Scientist: A loop tryptophan, with its broad aromatic ring, stands out at this site on the target, a VapC45 PIN like domain-containing protein.

The target sequence is MIFVDASVPRSVAAEIKKARSKTVWIGDVFPLDTKDTVWLAEAGRQGWLVITRDKKIRKRPGERRVITESGAGCFVLVYREDLKKSEIAEMILSFLEEMESLFERTPRPFIYTVTKNGDFKQYRL

The starting design, a 65-residue minibinder, is NEALERMDRRFRDFRERAYRYYDRVREQSPALGEAIFDRILRSLASFFIDIHFVLESLREAVERQ

Co-folded model of the target and the binder:
């Protein structure tokens, strides 16, 4: 299942859902004020492919520990803030097969950053 | 369809109330322990994710008409 957090617009998640029916946006299944530690723990337990823009997930020790303890696999999008919602959706859809392939091949926990050019870099936890 | 929209609103209201109730119980009963609250939260999340997909399937069936 693909899980899209609140840092990515709901309309973008809706576009992903057209290509992958097992896609949820965080606000459809959690209250929007749900702490990162809560939904990250569930994402790791259930084996969700997480798509997020929130760079703090890899930088803050508390969030890294939740990812490590839960076994979460996360893809952090790296793009400029001036991208339109349609352009964000196109970026994700362009690299979605690679995300799924990496998710299957990479032992969890992991964090990958993904650039607009399709450069995937694994962040060391 | 008006009936499906009503169901969606009621489901979202119920989910919000359930998570708010969980938050209140956790605040009022911290002695129960983190492992118990983690199990409860997991059950809530799985339940509402399953219902979300059921409602999406119903919406798709109606839209095919």

How is each step judged?

Colleague: Against the incumbent, the best design so far. Every complex is a computed model and every outcome a prediction drawn from it, so nothing here is measured.

Scientist: True or false: with F to P at position 48 and F to L at position 53, the binder holds the target less tightly than the starting design.

Colleague: True, it is predicted to bind less tightly. Neither design docks reliably, so contacts cannot explain it. Both positions lie in the binder's second helix, which proline may disrupt. The starting design stays.

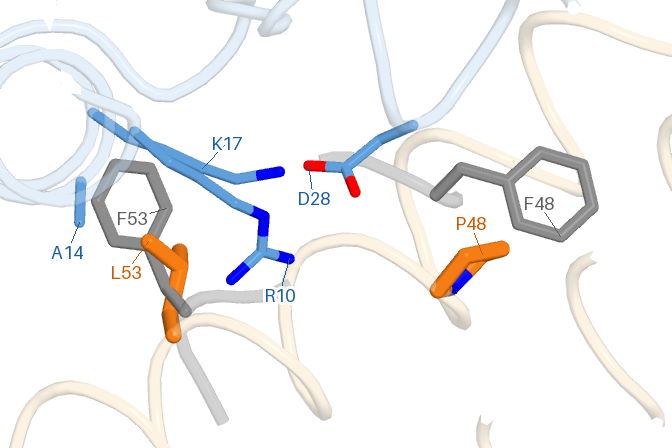
Substitutions at binder positions 48 (F to P) and 53 (F to L), with the old binder laid onto the new pose, old side chains gray, new ones orange, and target R10, A14, K17 and D28 blue. Here and below, any dashes link polar atoms that lie close in one sampled model; the discussion ignores those that don't recur across predictions.

Scientist: Were the binder to carry R to K at position 15 and R to Q at position 42, how would it fare?

Colleague: Far better, by prediction, and it becomes the incumbent. A definite binding mode appears. Binder K15, in the first helix, hydrogen-bonds to the backbone of target D28. Binder Q42, in the second, hydrogen-bonds to the backbone of target V38 and rests against target V38 and E42. Smaller polar groups may fit better than arginine, but neither substitution can be credited alone.

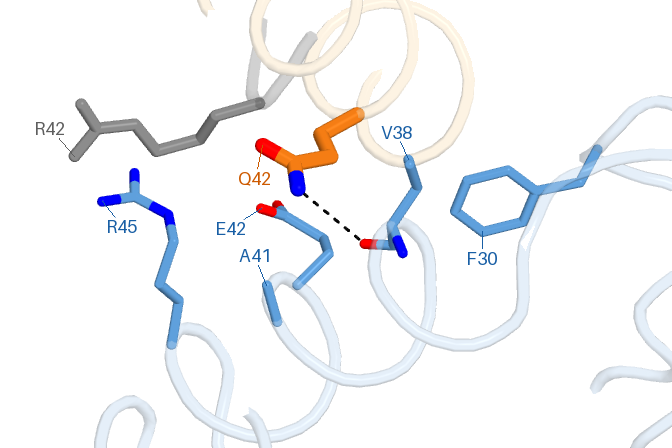
R to Q at binder position 42, with target F30, V38, A41, E42 and R45.

Scientist: Would Y to F at position 19 with L to N at position 41 be preferred over that incumbent?

Colleague: No, the incumbent is expected to bind better. Binder F19 still lies against target V29, F30 and P31, but lacks the hydroxyl for tyrosine's bond to the V29 backbone. Binder L41 touches target P31 and T34, whereas N41 touches F30 and P31 and hydrogen-bonds to T34. Either the lost hydroxyl or the added polarity could be costly.

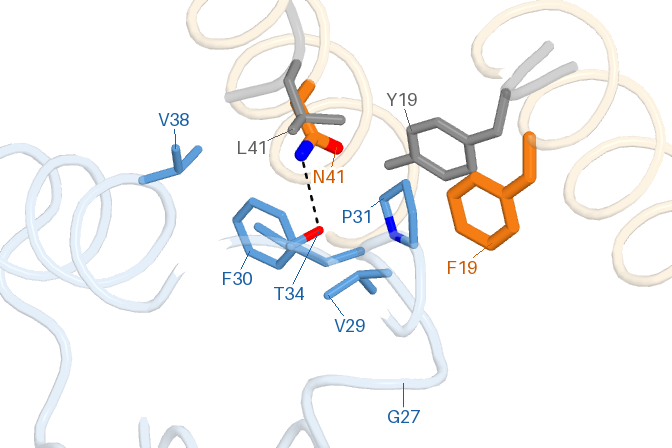
Y to F at binder position 19 and L to N at position 41, around target V29, F30, P31 and T34.

Scientist: True or false: K to R at position 15 with R to A at position 39 weakens binding.

Colleague: True, and the predicted loss is large. The variant has no reliable placement. In the incumbent, binder K15 bonds to the target backbone, and binder R39 forms a salt bridge with target E42, despite the positive target R45 nearby. Alanine cannot make that bridge, though the restored arginine at 15 may contribute too.

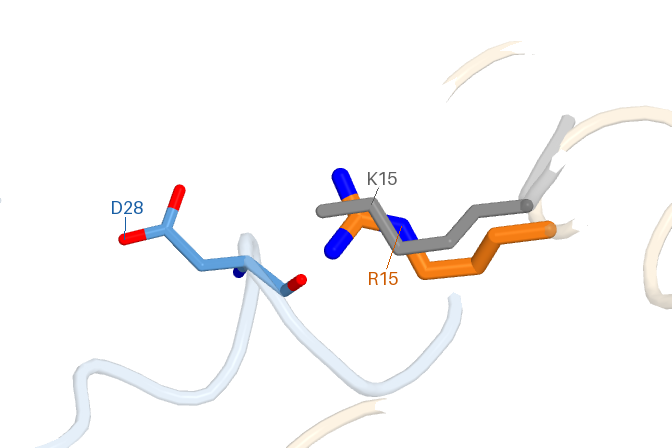
K to R at binder position 15 beside target D28, with the variant laid onto the earlier pose.

Scientist: How would the binder fare with R to N at position 39 and F to L at position 53?

Colleague: Much worse, the prediction says. Its docking becomes uncertain. Asparagine lacks the charge to pair with target E42, and leucine offers less surface than binder F53, which covers target M1, K22 and V24. This step cannot separate those effects.

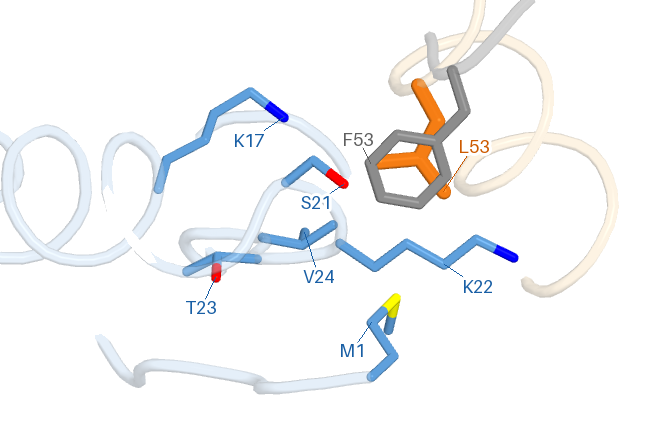
F to L at binder position 53, near target M1, K22, T23 and V24.

Scientist: Would L to A at position 41, alone, be preferred?

Colleague: No, the incumbent's computed binding is far better. Binder L41 reaches target loop residues P31 and T34, while alanine only grazes target F30. This incumbent apparently needs that nonpolar reach.

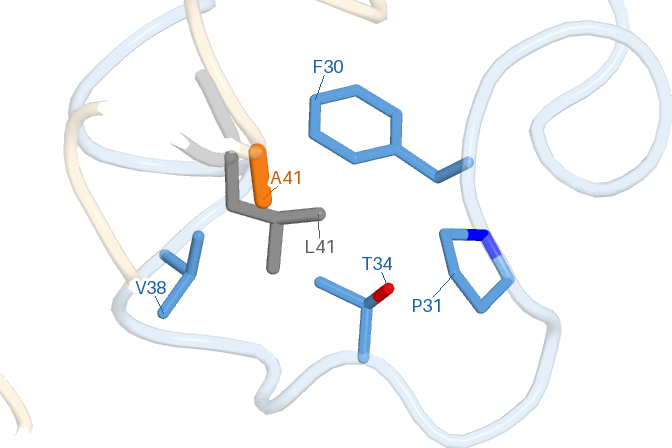
L to A at binder position 41, with target F30, P31, T34 and V38.

Scientist: True or false: K to M at position 15 with F to M at position 48 loosens the binder's hold.

Colleague: True, by a wide predicted margin. No dependable complex emerges. Methionine cannot donate lysine's hydrogen bond to the target D28 backbone, a plausible cost. Binder F48 only brushes target V29 in the incumbent, but its replacement could still matter.

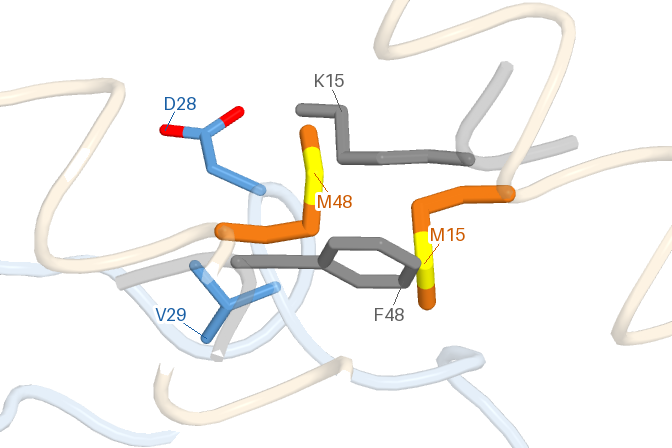
K to M at binder position 15 and F to M at position 48, laid onto the earlier pose beside target D28 and V29.

Scientist: Suppose the binder carries I to M at position 49 and E to D at position 56. How does it compare?

Colleague: It is expected to be far worse. The model cannot place it with confidence. Binder I49 nestles among target M1, V24, V29 and W48, that loop tryptophan, while binder E56 forms a salt bridge with target K17. Flexible methionine may fit the hydrophobic patch poorly, or the shorter aspartate may miss its partner.

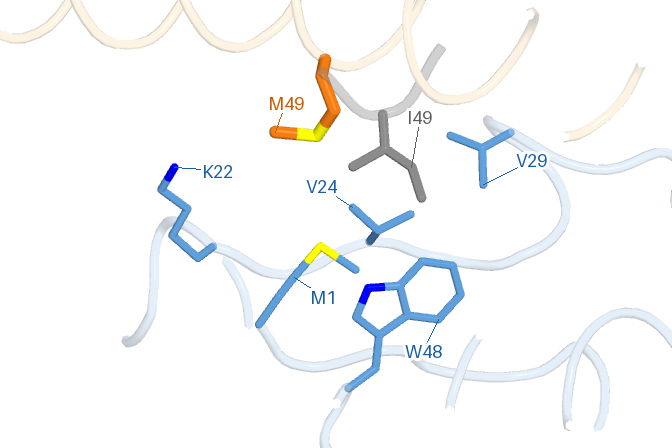
I to M at binder position 49, laid onto the earlier pose among target M1, V24, V29 and W48.

Scientist: Would H to F at position 52 be preferred for engaging the target?

Colleague: Yes, it is predicted to bind better, and it is carried forward. Binder H52, in the second helix, scarcely reaches target K17, whereas phenylalanine settles against it. The larger, nonpolar ring probably suits the hydrocarbon stretch of that lysine.

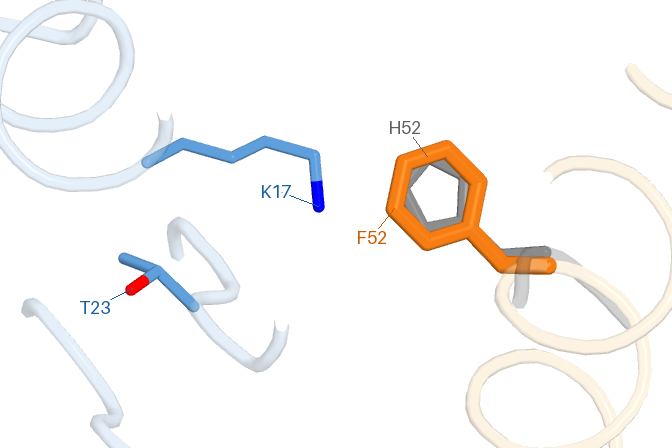
H to F at binder position 52, beside target K17 and T23.

Scientist: True or false: R to H at position 39 gives weaker binding than the new incumbent.

Colleague: True, far weaker in the model. Binder R39 pairs with target E42 and leans on target R45, while histidine keeps no steady contact. Binder E34 also loses its salt bridge with target K35, and binder D38 its contact with target V38. New contacts at binder K15 and A45 do not compensate. Arginine's length and charge seem to secure this part of the helix.

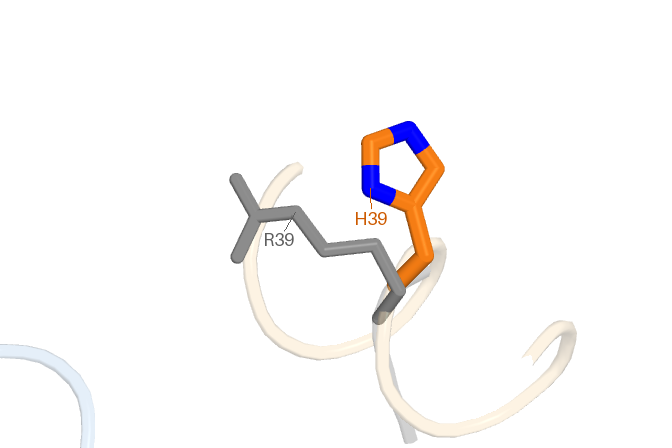
R to H at binder position 39, with the old binder laid onto the new pose and no target residue close enough to draw.

Scientist: Were the binder to carry F to Q at position 53, what would follow?

Colleague: Worse predicted binding. Phenylalanine covers target M1, K22 and V24, but glutamine retains only M1. Binder I49 also loses target M1, and binder E56 its bridge to target K17. A polar amide seems a poor match for this largely nonpolar surface.

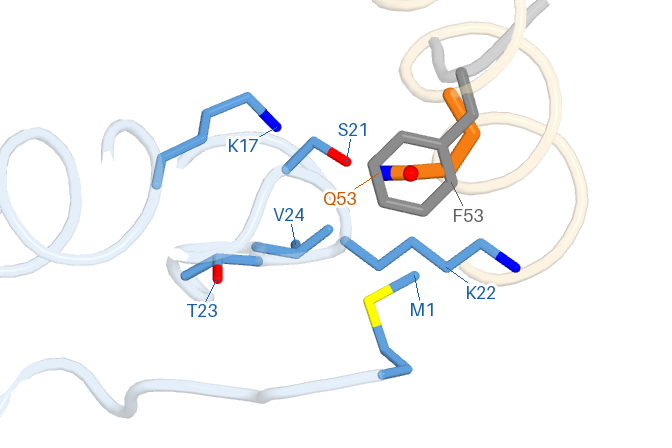
F to Q at binder position 53, near target M1, K17, K22 and V24.

Scientist: Would F to L at position 48 be favored over the incumbent?

Colleague: No, neither is predicted to bind better, so binder F48 stays. Leucine sits against target V29, which phenylalanine only skims. Binder F52 gains contact with target V24, and binder F53 with target T23, yet the added contacts bring no clear benefit.

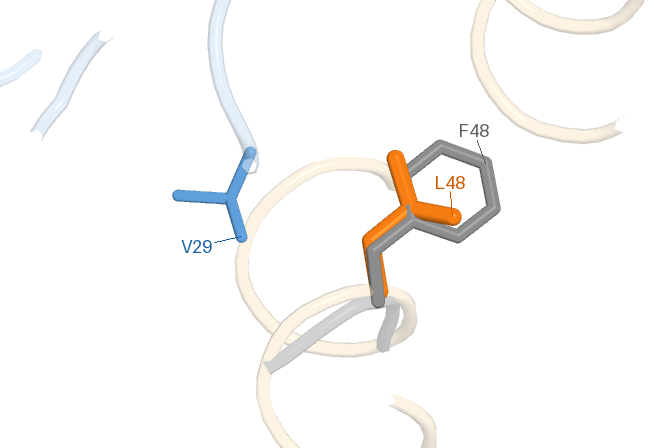
F to L at binder position 48, beside target V29.

Scientist: True or false: F to Y at position 11 with A to G at position 45 makes binding less tight.

Colleague: False, predicted binding is tighter, and both join the incumbent. Binder F11, in the first helix, has no steady contact, while Y11 hydrogen-bonds to the target D28 backbone. Binder A45 presses on target F30, while G45 lightly touches V29 and F30. Binder K15 shifts its backbone bond to target G27, binder F52 trades target K17 for V24, and binder L41 leaves target P31. The hydroxyl, the room left by glycine, or both may be responsible.

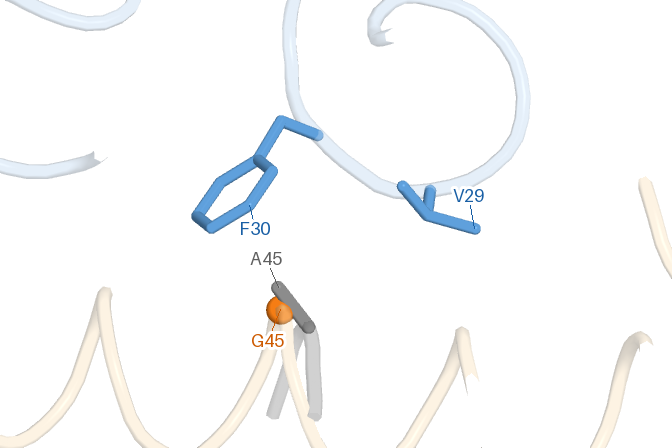
A to G at binder position 45, facing target V29 and F30.

Scientist: How would Y to W at position 19 with I to V at position 49 fare?

Colleague: Far worse, as computed. Binder W19 keeps the backbone bond to target V29 and contact with F30 and P31, but stops packing against V29. The smaller binder V49 loses target V24. The bridge from binder R39 to target E42 also goes, as does the bond from binder Q42 to target V38. Either substitution might unsettle the fit.

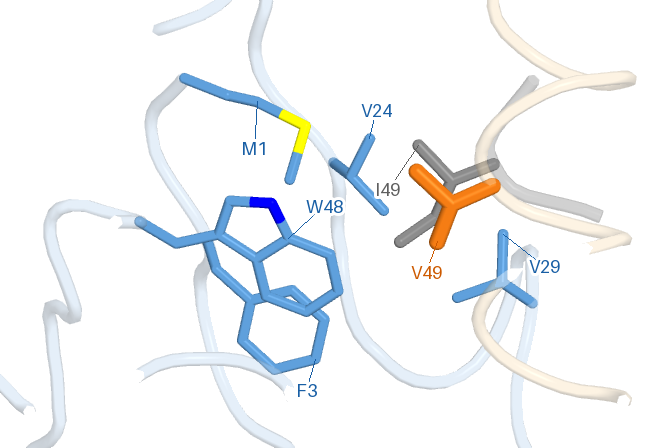
I to V at binder position 49, among target M1, F3, V24, V29 and W48.

Scientist: Would Y to W at position 19 be preferred by itself?

Colleague: No, the incumbent is predicted to bind far better. Tryptophan still meets target F30 and P31, but loses both the packing and the hydrogen bond with V29. This substitution alone suffices for a large loss, perhaps because its ring is too bulky here.

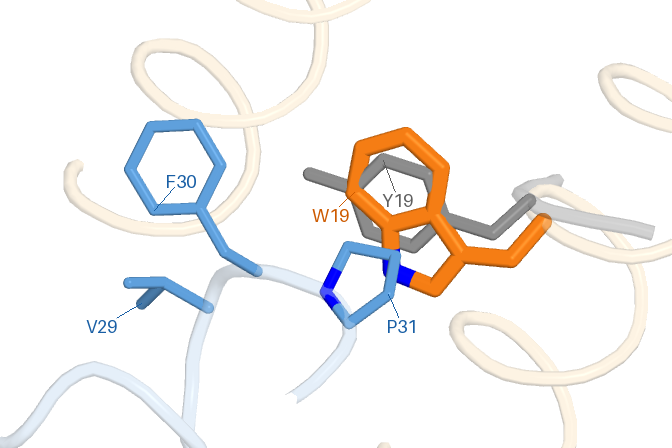
Y to W at binder position 19, with target V29, F30 and P31.

Scientist: True or false: Y to W at position 19 with L to I at position 58 binds less tightly than the incumbent.

Colleague: True, much less tightly in the prediction. Binder position 58 has no steady target contact either way. Binder W19 retains the backbone bond to target V29, while binder R39 and Q42 lose their bridge and backbone bond, respectively. Every W19 variant loses packing against target V29, which suggests a problem of shape.

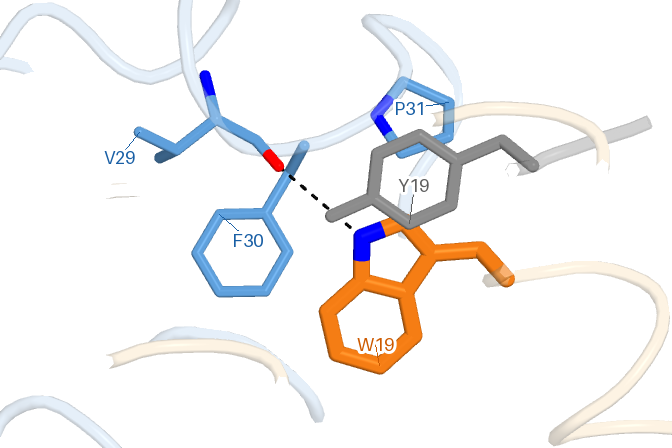
Target V29, F30 and P31 around Y to W at binder position 19.

Scientist: Were the binder to carry L to A at position 41 and F to L at position 53, where would it stand?

Colleague: About level in predicted binding, so the incumbent stays. Binder L41 now rests on target V38, and alanine just brushes V38 and F30. Binder F53 spans target M1, K22, T23 and V24, while leucine keeps only V24, and binder I49 gains target F3. Alanine at 41 is very costly in the earlier design, so its effect seems to depend on context, perhaps because leucine no longer engages target P31 and T34 here.

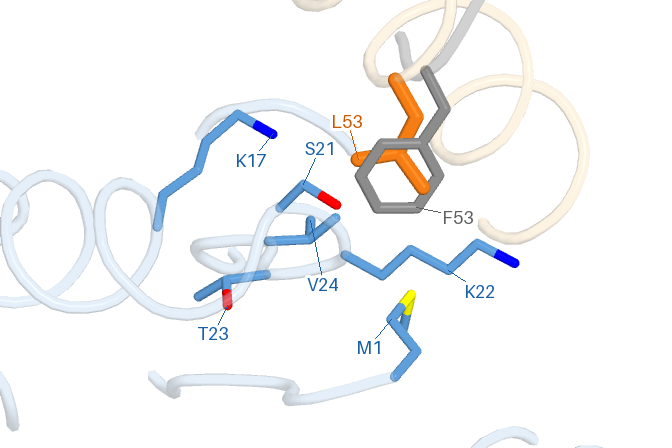
F to L at binder position 53, facing target M1, K22, T23 and V24.

Scientist: Which design is best overall?

Colleague: The one with F to Y at position 11, R to K at 15, R to Q at 42, A to G at 45 and H to F at 52. It has a confidently modelled interface and is predicted to bind far better than the start.

Its sequence is NEALERMDRRYRDFKERAYRYYDRVREQSPALGEAIFDRILQSLGSFFIDIFFVLESLREAVERQ

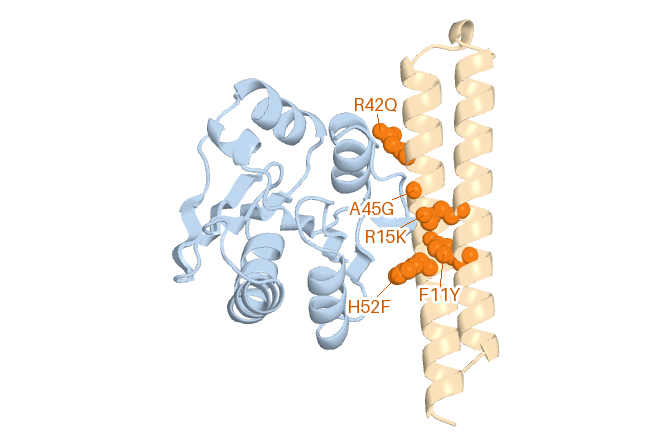
The whole final complex, with the target pale blue, the binder pale orange and side chains that differ from the start as orange spheres.

Scientist: What does this target want from a binder?

Colleague: The predictions favor hydrogen-bond donors on the first helix, binder Y11, K15 and Y19, facing the target backbone from G27 to V29. On the second helix, they favor binder R39 pairing with target E42, and a neutral amide, binder Q42, beside target V38. Further along, they favor nonpolar side chains, binder I49, F52 and F53, over the patch around target M1, V24, V29 and W48. Support for binder positions 11, 15, 42 and 49, and for glycine at 45, comes only from paired substitutions.

Leucine appears tolerated at binder position 48, and at 53 in one combination, while the need for bulk at 41 varies with context. The predictions argue against tryptophan at 19, glutamine at 53, giving up arginine at 39 and, more tentatively, proline within the second helix.